The starting design is a 116-residue nanobody (VHH) directed at a PemK/MazF family toxin. In the model, its three CDR loops and part of its framework lie across several strands of the target and a nearby loop.

Target sequence: MRKGEVWVYYDRDSQKLRPAVVVGNKLLETDNDVVIAKLTSHEPRNEYDIKLEKWKEYGLRNESTVRCSKLFTLKEHELRFYVAQIDEEMTEKIKQTITRYILD

Starting design: EVQLVESGGGLVQAGGSLRLSCAASGSISNIRVMGWYRQAPGKQRVVVASIATNGILYYSNSVKGRFTISRDNAKNTVYLQMNSLKPEDTAVYYCWLVTYELEEYWGQGTQVTVSS

Modelled complex:
């Protein structure tokens, strides 16, 4: 799994499959976890939300926003299926926005 | 409603090959992705391979180059060709699909055992 990949995962809280963006994928000898940022169909509501203008090209059903403040750790096996790779420029923007969110 | 019927599991020697198949029946016009998961003894169920209706393929790193997923759209059947099998491939293999409404369906599983 790479940063910027869109996956569908099982969200235990809602008991539904939901899309997410992989934002952390460092493999450690002790840990094999993936960090994701949630996707939503809402318009951006704050400065840490990034709208994906190319959502159709990514195979998403709806307009999609990356919520860079909604980060979750998942085991790799909790991801169900791969959807697409977000382009490198947008992936970098997502990473920078997450970094800013954490540091602010 | 969707039902999944798996076949093709069994016992094989290391280095051998098996071909799994899984037919979907019922309300099948809305399939987004089909694929295979496996569960080794004492492990969590993990993805092996998937094929989306739009043609996107995925393979786990442990099976890339050895396994090939394919789909017969006319029969709504997914296949997993497993070559160069290793003892580590021993698991129950589950057919699985997800609809465009993100509804998930699982087969009952078929045992694959690879002897050394």
């Amino acid at each position: 799994m790479r940063k910027g990949e869109v996956w569908v995962y099982y969200d235990r809280d809602s008991q539904k499959l939901r899309p997410a963006v992989v934002v952390g994928n460092k493999l450690l000898e002790t840990d094999n976890d993936v960090v994701i940022a949630k996707l939503t169909s809402h318009e951006p509501r704050n400065e840490y939300d990034i709208k994906l203008e190319k959502w159709k090209e990514y195979g998403l059903r709806n307009e999609s926003t990356v919520r860079c403040s909604k980060l979750f750790t998942l085991k790799e096996h909790e991801l169900r299926f791969y959807v697409a790779q977000i382009d490198e420029e947008m992936t970098e923007k997502i990473k920078q926005t997450i970094t800013r969110y954490i540091l602010d | 409603e969707v039902q999944l019927v798996e076949s093709g599991g069994g016992l094989v020697q290391a280095g051998g090959s098996l071909r799994l198949s899984c037919a979907a029946s019922g309300s099948i016009s809305n399939i987004r992705v089909m694929g295979w998961y496996r569960q080794a003894p004492g492990k969590q169920r993990v993805v092996v391979a998937s094929i989306a209706t739009n043609g996107i393929l995925y393979y786990s790193n442990s099976v890339k180059g050895r396994f090939t997923i394919s789909r017969d759209n006319a029969k709504n059947t997914v296949y997993l060709q497993m070559n160069s099998l290793k003892p580590e491939d021993t698991a129950v293999y589950y057919c699985w699909l997800v609809t465009y409404e993100l509804e998930e369906y699982w087969g009952q599983g078929t045992q694959v055992t690879v002897s050394s």

Target Phe81 is central, surrounded by binder Arg32, Val33, Trp96 and Val98. Next to it, target Arg80 makes a salt bridge with binder Glu104 and a backbone hydrogen bond with binder Tyr37. CDR2 covers target Trp7 and Tyr82, while CDR3 reaches target Leu17 and Arg61.

All structures and binding effects here are computed, not measured. Each variant makes substitutions in the parent, the best binder so far, and they are kept only if the prediction improves.

## Variant 1: Tyr100Arg

Tyr100, in CDR3, hydrogen-bonds through its backbone to target Arg61. With arginine here, predicted affinity is essentially unchanged. The bond disappears, and binder Arg100 and Arg32 both lie near the positive charge of Arg61. These contacts look unfavorable and do not explain the neutral result.

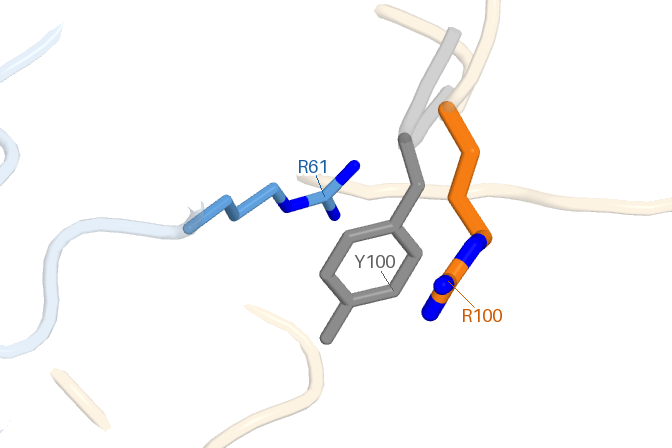
Tyr100Arg beside target Arg61, with the old side chain gray, the new one orange and the target blue. In every panel, a dashed line is a polar contact in that particular model; the text counts only contacts that most of the models share.

## Variant 2: Ile56Phe

Ile56, in CDR2, rests against target Tyr82. Substituting phenylalanine is expected to hurt. The ring still meets Tyr82, so the cause is unclear, although a branched aliphatic side chain may fit better.

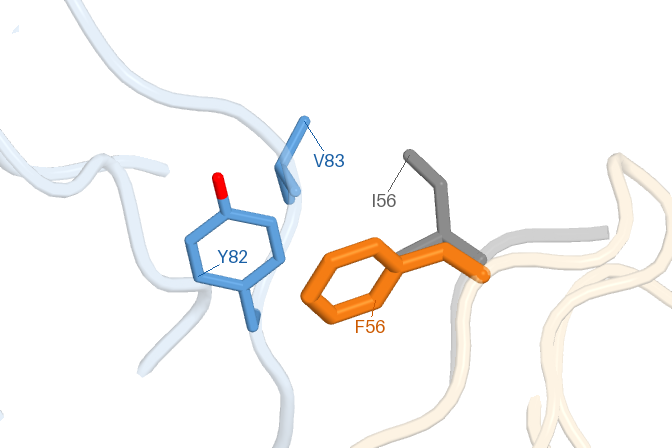
Ile56Phe with target Tyr82 and Val83.

## Variant 3: Tyr58Leu, Tyr100Ile, Leu102Gln

Tyr58 of CDR2 covers target Trp7 and Tyr82, while in CDR3 Tyr100 bonds to target Arg61 and Leu102 touches target Leu17. Together, the substitutions lower predicted affinity. Gln102 gains a hydrogen bond to the Leu17 backbone, but Leu58 loses Tyr82 and Ile100 only grazes Arg61. The losses probably outweigh the gain.

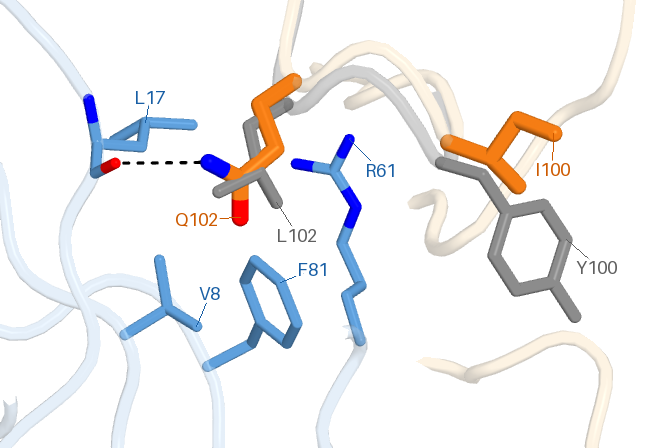
Leu102Gln and Tyr100Ile near target Leu17 and Arg61.

## Variant 4: Arg32Met, Ser50Gly, Tyr100Gln

Arg32, in CDR1, hydrogen-bonds to the backbone of target Gly59 and leans on target Phe81. Binder Ser50 brushes that same ring, and Tyr100 bonds to target Arg61. This variant is predicted to bind more weakly. The model cannot place it reliably, so contacts offer no explanation.

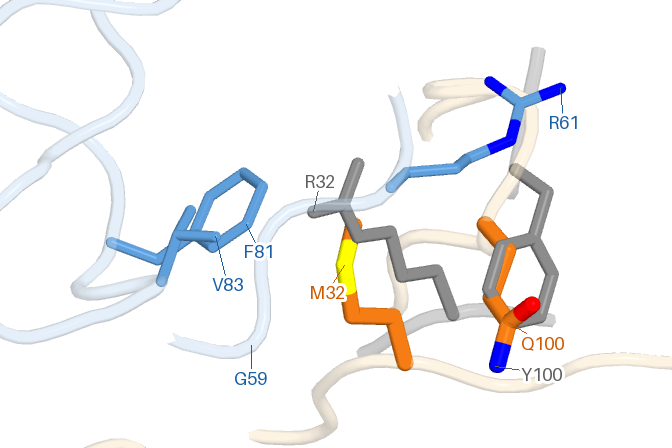
Arg32Met and Tyr100Gln with target Gly59, Arg61 and Phe81.

## Variant 5: Val33Ala

Val33, in CDR1, sits against target Phe81. Alanine is predicted to be tolerated, without a gain. It scarcely reaches the ring, which binder Leu102 now contacts, and CDR3 loses some packing on target Arg80 and Leu17. These changes may cancel out.

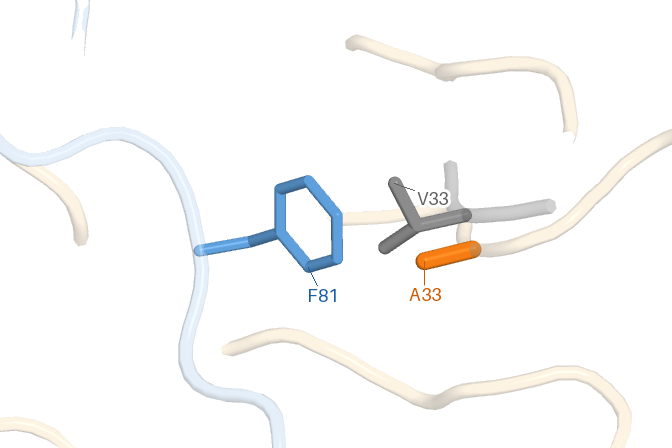
Val33Ala beside target Phe81.

## Variant 6: Tyr100Phe

This substitution removes the hydroxyl from Tyr100, whose backbone bonds to target Arg61. Predicted affinity stays level. The bond survives, as it needs no side-chain atom, which suggests that the hydroxyl adds little.

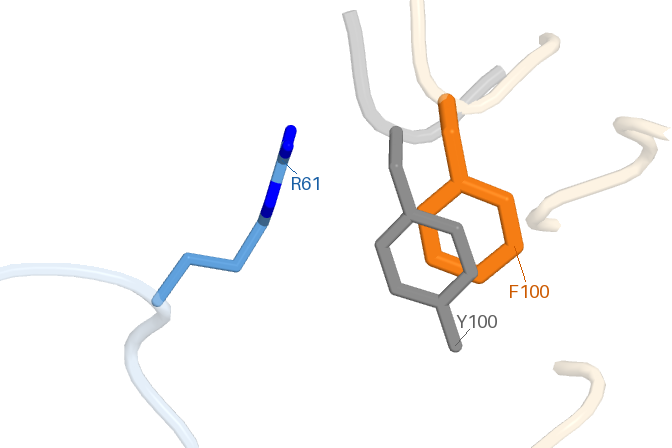
Tyr100Phe beside target Arg61.

## Variant 7: Arg32Trp, Leu57Ile, Val98Ala

Arg32 contacts target Gly59 and Phe81, Leu57 of CDR2 has no stable partner, and Val98 of CDR3 touches target Leu17 and Phe81. Predicted affinity is higher, and this variant becomes the parent.

Trp32 keeps the Gly59 hydrogen bond and the Phe81 contact while adding target Val8 and Val83. Ala98 retains only Phe81, and Ile57 skims target Tyr82. Tryptophan plausibly suits this hydrophobic patch because it combines a broad ring with a hydrogen-bond donor, but the three effects are not separated here.

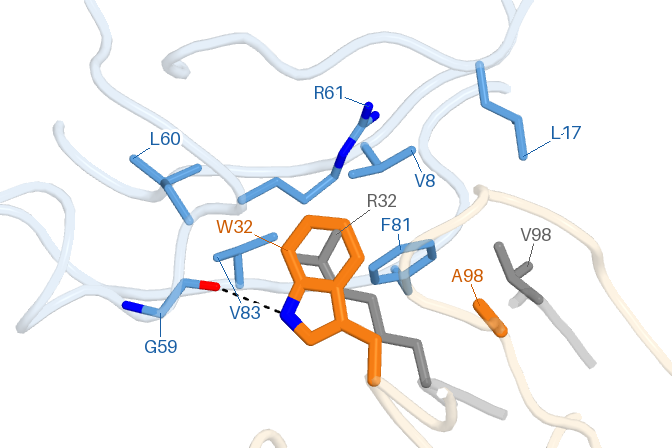
Arg32Trp and Val98Ala among target Val8, Leu17, Gly59, Phe81 and Val83.

## Variant 8: Trp32His

The parent's Trp32 spans target Val8, Phe81 and Val83 and bonds to Gly59. Histidine is predicted to be damaging. It makes only glancing contact with Gly59, Phe81 and Val83. This single substitution shows that tryptophan matters to the prediction, probably because it can reach both the patch and the backbone.

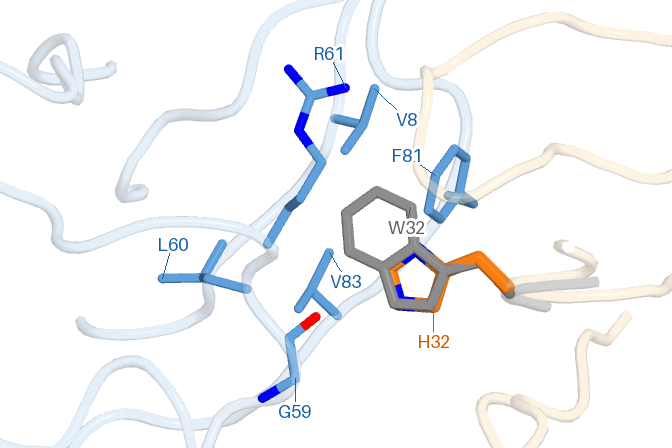
Trp32His with target Val8, Gly59, Phe81 and Val83.

## Variant 9: Leu102Met

In this parent, Leu102 lies against target Leu17 and Arg61. Methionine is expected neither to help nor to hurt. It keeps Leu17 and trades Arg61 for target Val8, apparently an even exchange between similar hydrophobic side chains.

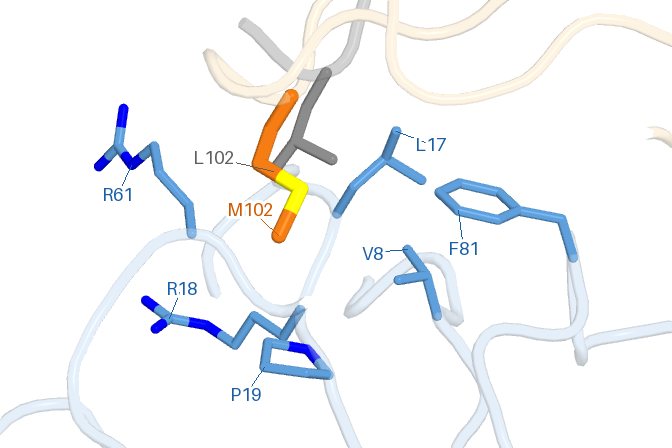
Leu102Met near target Val8, Leu17 and Arg61.

## Variant 10: Trp32Arg, Val33Gln, Glu103Asp

Trp32 covers the hydrophobic patch, Val33 touches target Phe81, and Glu103 of CDR3 makes no lasting contact. The combination has lower predicted affinity. Arg32 still reaches target Gly59 and Val83 but loses Val8 and Phe81, and binder Tyr100 loses its bond to target Arg61. A new hydrogen bond from Gln33 to the backbone of target Tyr82 seems insufficient to compensate.

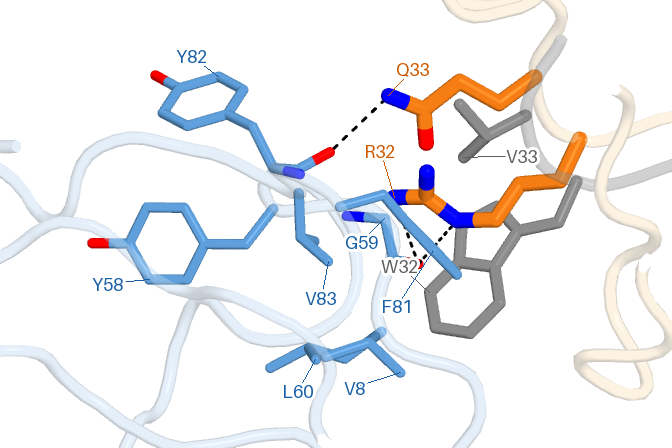
Trp32Arg and Val33Gln with target Val8, Gly59, Phe81 and Tyr82.

## Variant 11: Leu102Pro

Proline replaces the leucine that meets target Leu17 and Arg61. The substitution is predicted to be tolerated, with no advantage. Pro102 keeps Leu17, and the backbone of binder Glu101 now bonds to Arg61, perhaps offsetting the lost packing.

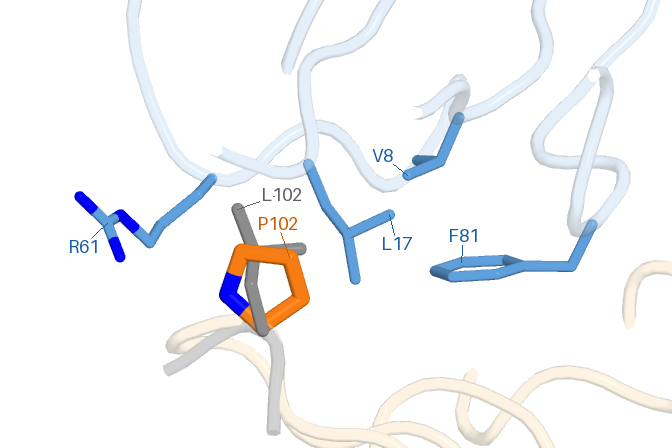
Leu102Pro near target Leu17 and Arg61.

## Variant 12: Trp32Tyr, Asn54Asp, Ile57Leu

Trp32 links the patch to target Gly59. In CDR2, Asn54 lightly touches target Glu57, Tyr58 and Gly59, and Ile57 skims target Tyr82. Predicted affinity is much lower. Tyr32 keeps only target Phe81, Asp54 has no stable contact, and Leu57 behaves much like isoleucine. Lost tryptophan contacts and repulsion between Asp54 and target Glu57 could both contribute.

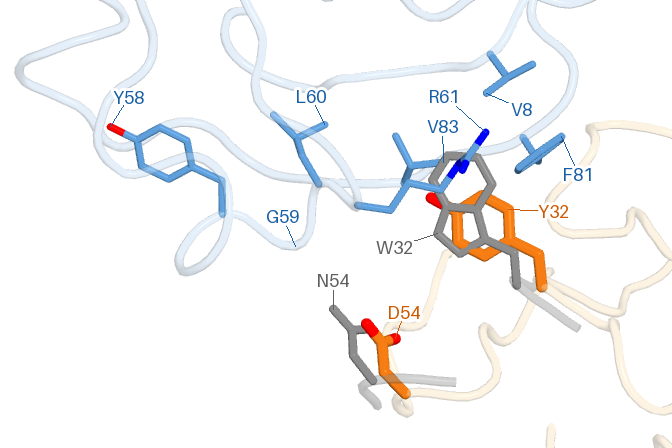
Trp32Tyr and Asn54Asp with target Tyr58, Gly59 and Phe81.

## Variant 13: Asn54Tyr, Trp96Asp, Leu102Thr

Asn54 lies loosely by target Gly59, Trp96 of CDR3 contacts target Phe81, and Leu102 meets target Leu17 and Arg61. These substitutions are expected to hurt badly. Tyr54 only grazes Arg61, Thr102 keeps just Leu17, and binder Trp32 loses Phe81. Asp96 stays against Phe81, where a charge beside a nonpolar ring is likely costly, though its share is unknown.

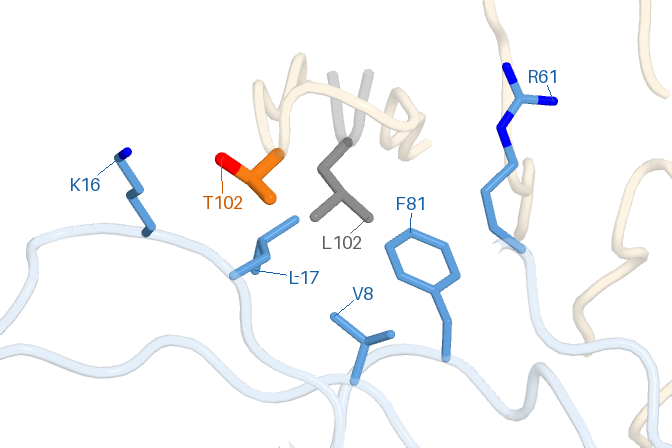
Leu102Thr near target Leu17, Arg61 and Phe81.

## Variant 14: Val33Ala

Val33 still rests on target Phe81, but now has Trp32 as its neighbor. Here alanine is predicted to be advantageous, and the variant becomes the parent.

Ala33 maintains contact with Phe81, and binder Tyr37, Trp96 and Trp106 gain packing against target Arg80, although Trp32 releases target Val83. The smaller side chain may let the nanobody settle closer. The same substitution is neutral in variant 5, so its value depends on the surrounding sequence.

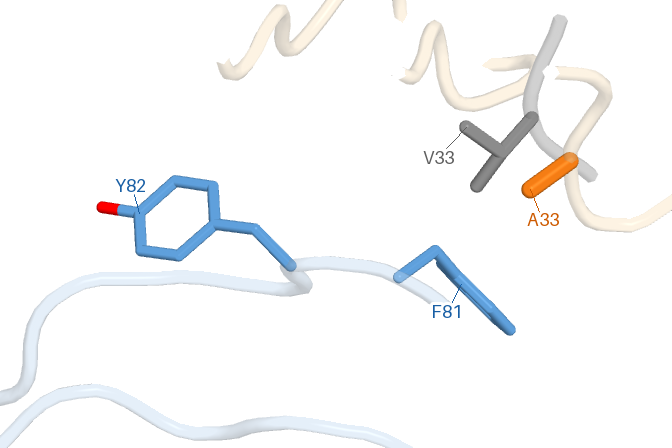
Val33Ala with target Phe81 and Tyr82.

## Variant 15: Ala33Val, Asn54Phe, Glu104Arg

Ala33 touches target Phe81, Asn54 brushes target Tyr58 and Gly59, and Glu104 of CDR3 forms the salt bridge with target Arg80. The variant is predicted to bind far more weakly. Phe54 gains packing on Gly59, but Arg104 brings a positive charge up to Arg80 and the nanobody shifts. Charge reversal is a likely cause, alongside undoing the favorable alanine.

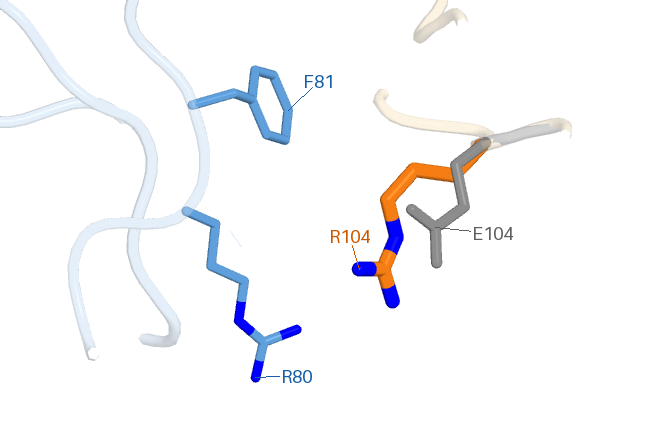
Glu104Arg near target Arg80 and Phe81, with the old binder laid onto the new pose.

## Variant 16: Trp32Leu, Tyr58Arg, Tyr100Glu

Trp32 now contacts target Val8, Gly59, Leu60, Arg61 and Phe81. Binder Tyr58 covers target Trp7 and Tyr82, and Tyr100 engages Arg61. Predicted affinity falls sharply. Arg58 and Glu100 preserve their positions' contacts, and Arg58 adds a salt bridge to target Glu5, but Leu32 retains only Phe81. That points toward position 32 without isolating it.

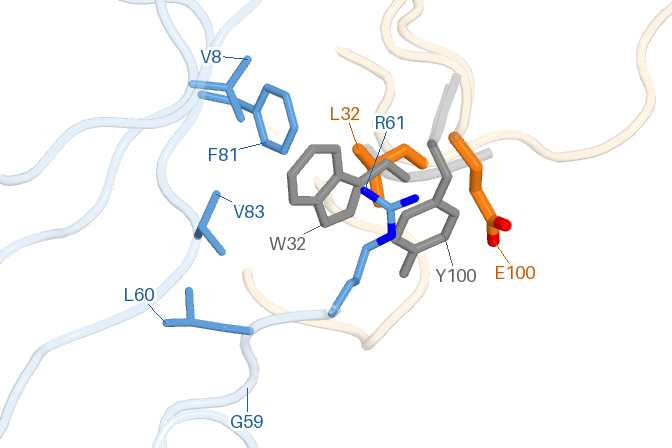
Trp32Leu and Tyr100Glu with target Val8, Gly59, Arg61 and Phe81.

## Variant 17: Ala52Leu

Ala52, in CDR2, has no persistent contact with the target. Leucine leaves predicted affinity about the same. It reaches target Phe81 and Val83, but binder Trp32 loses its hydrogen bond to target Gly59, which may cancel the added packing.

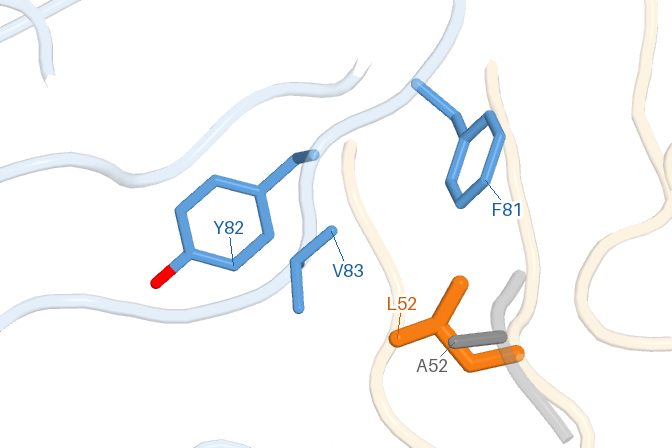
Ala52Leu with target Phe81, Tyr82 and Val83.

## Variant 18: Tyr58Leu, Trp96Lys, Tyr100Trp

Binder Tyr58 lies on target Trp7 and Tyr82, Trp96 on target Arg80 and Phe81, and Tyr100 on target Arg61. Replacing all three is predicted to be severely damaging. No reliable arrangement emerges, so lost aromatic packing and repulsion between Lys96 and Arg80 are only possibilities.

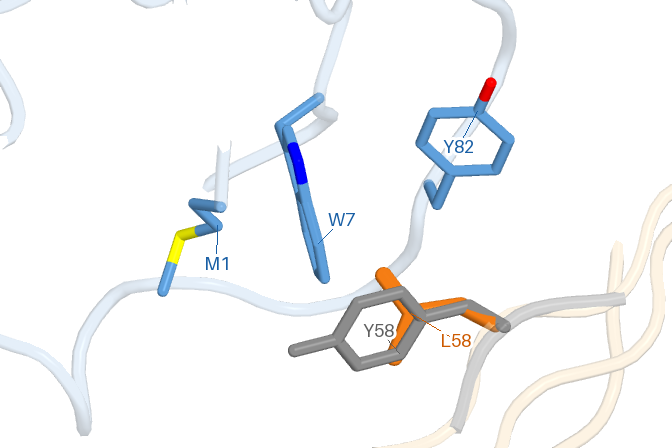
Tyr58Leu near target Trp7 and Tyr82, with the variant laid onto the parent's pose.

## The final design and what the target favors

The best design is variant 14, carrying Arg32Trp, Val33Ala, Leu57Ile and Val98Ala. Its predicted affinity is far higher than the starting design's, and its interface is modelled with moderate confidence.

Final design: EVQLVESGGGLVQAGGSLRLSCAASGSISNIWAMGWYRQAPGKQRVVVASIATNGIIYYSNSVKGRFTISRDNAKNTVYLQMNSLKPEDTAVYYCWLATYELEEYWGQGTQVTVSS

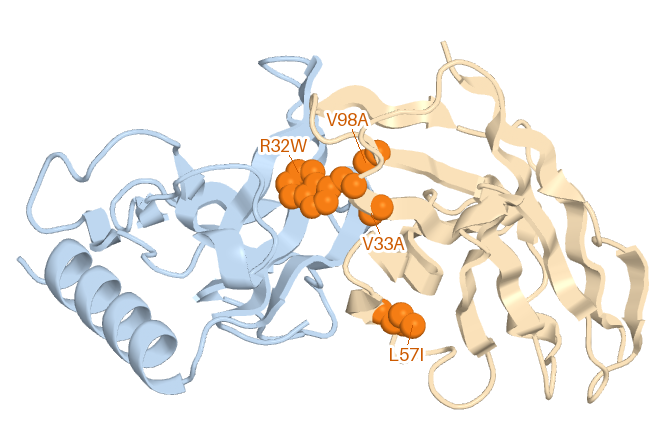
The final complex, with the target pale blue, the binder pale orange and the substituted side chains as orange spheres.

The predictions favor a binder that surrounds target Phe81 with nonpolar side chains. The clearest preference is tryptophan at binder position 32, where it covers hydrophobic surface and bonds to the backbone of target Gly59. In that setting, alanine is preferred to valine at 33. The best design also keeps Ile56 against target Tyr82 and Tyr58 against target Trp7 and Tyr82, and gathers Tyr37, Trp96, Trp106 and the acidic Glu104 around target Arg80. Binder positions 100 and 102 are more permissive.

The predictions argue against a smaller or nonaromatic residue at 32 and against phenylalanine at 56. Less directly, since the evidence comes from combined substitutions, they disfavor losing the ring at 58, a charge at 96 and a positive charge at 104. An added hydrogen bond, salt bridge or packing contact is not expected to help when it comes at the expense of the contacts binder Trp32 already makes.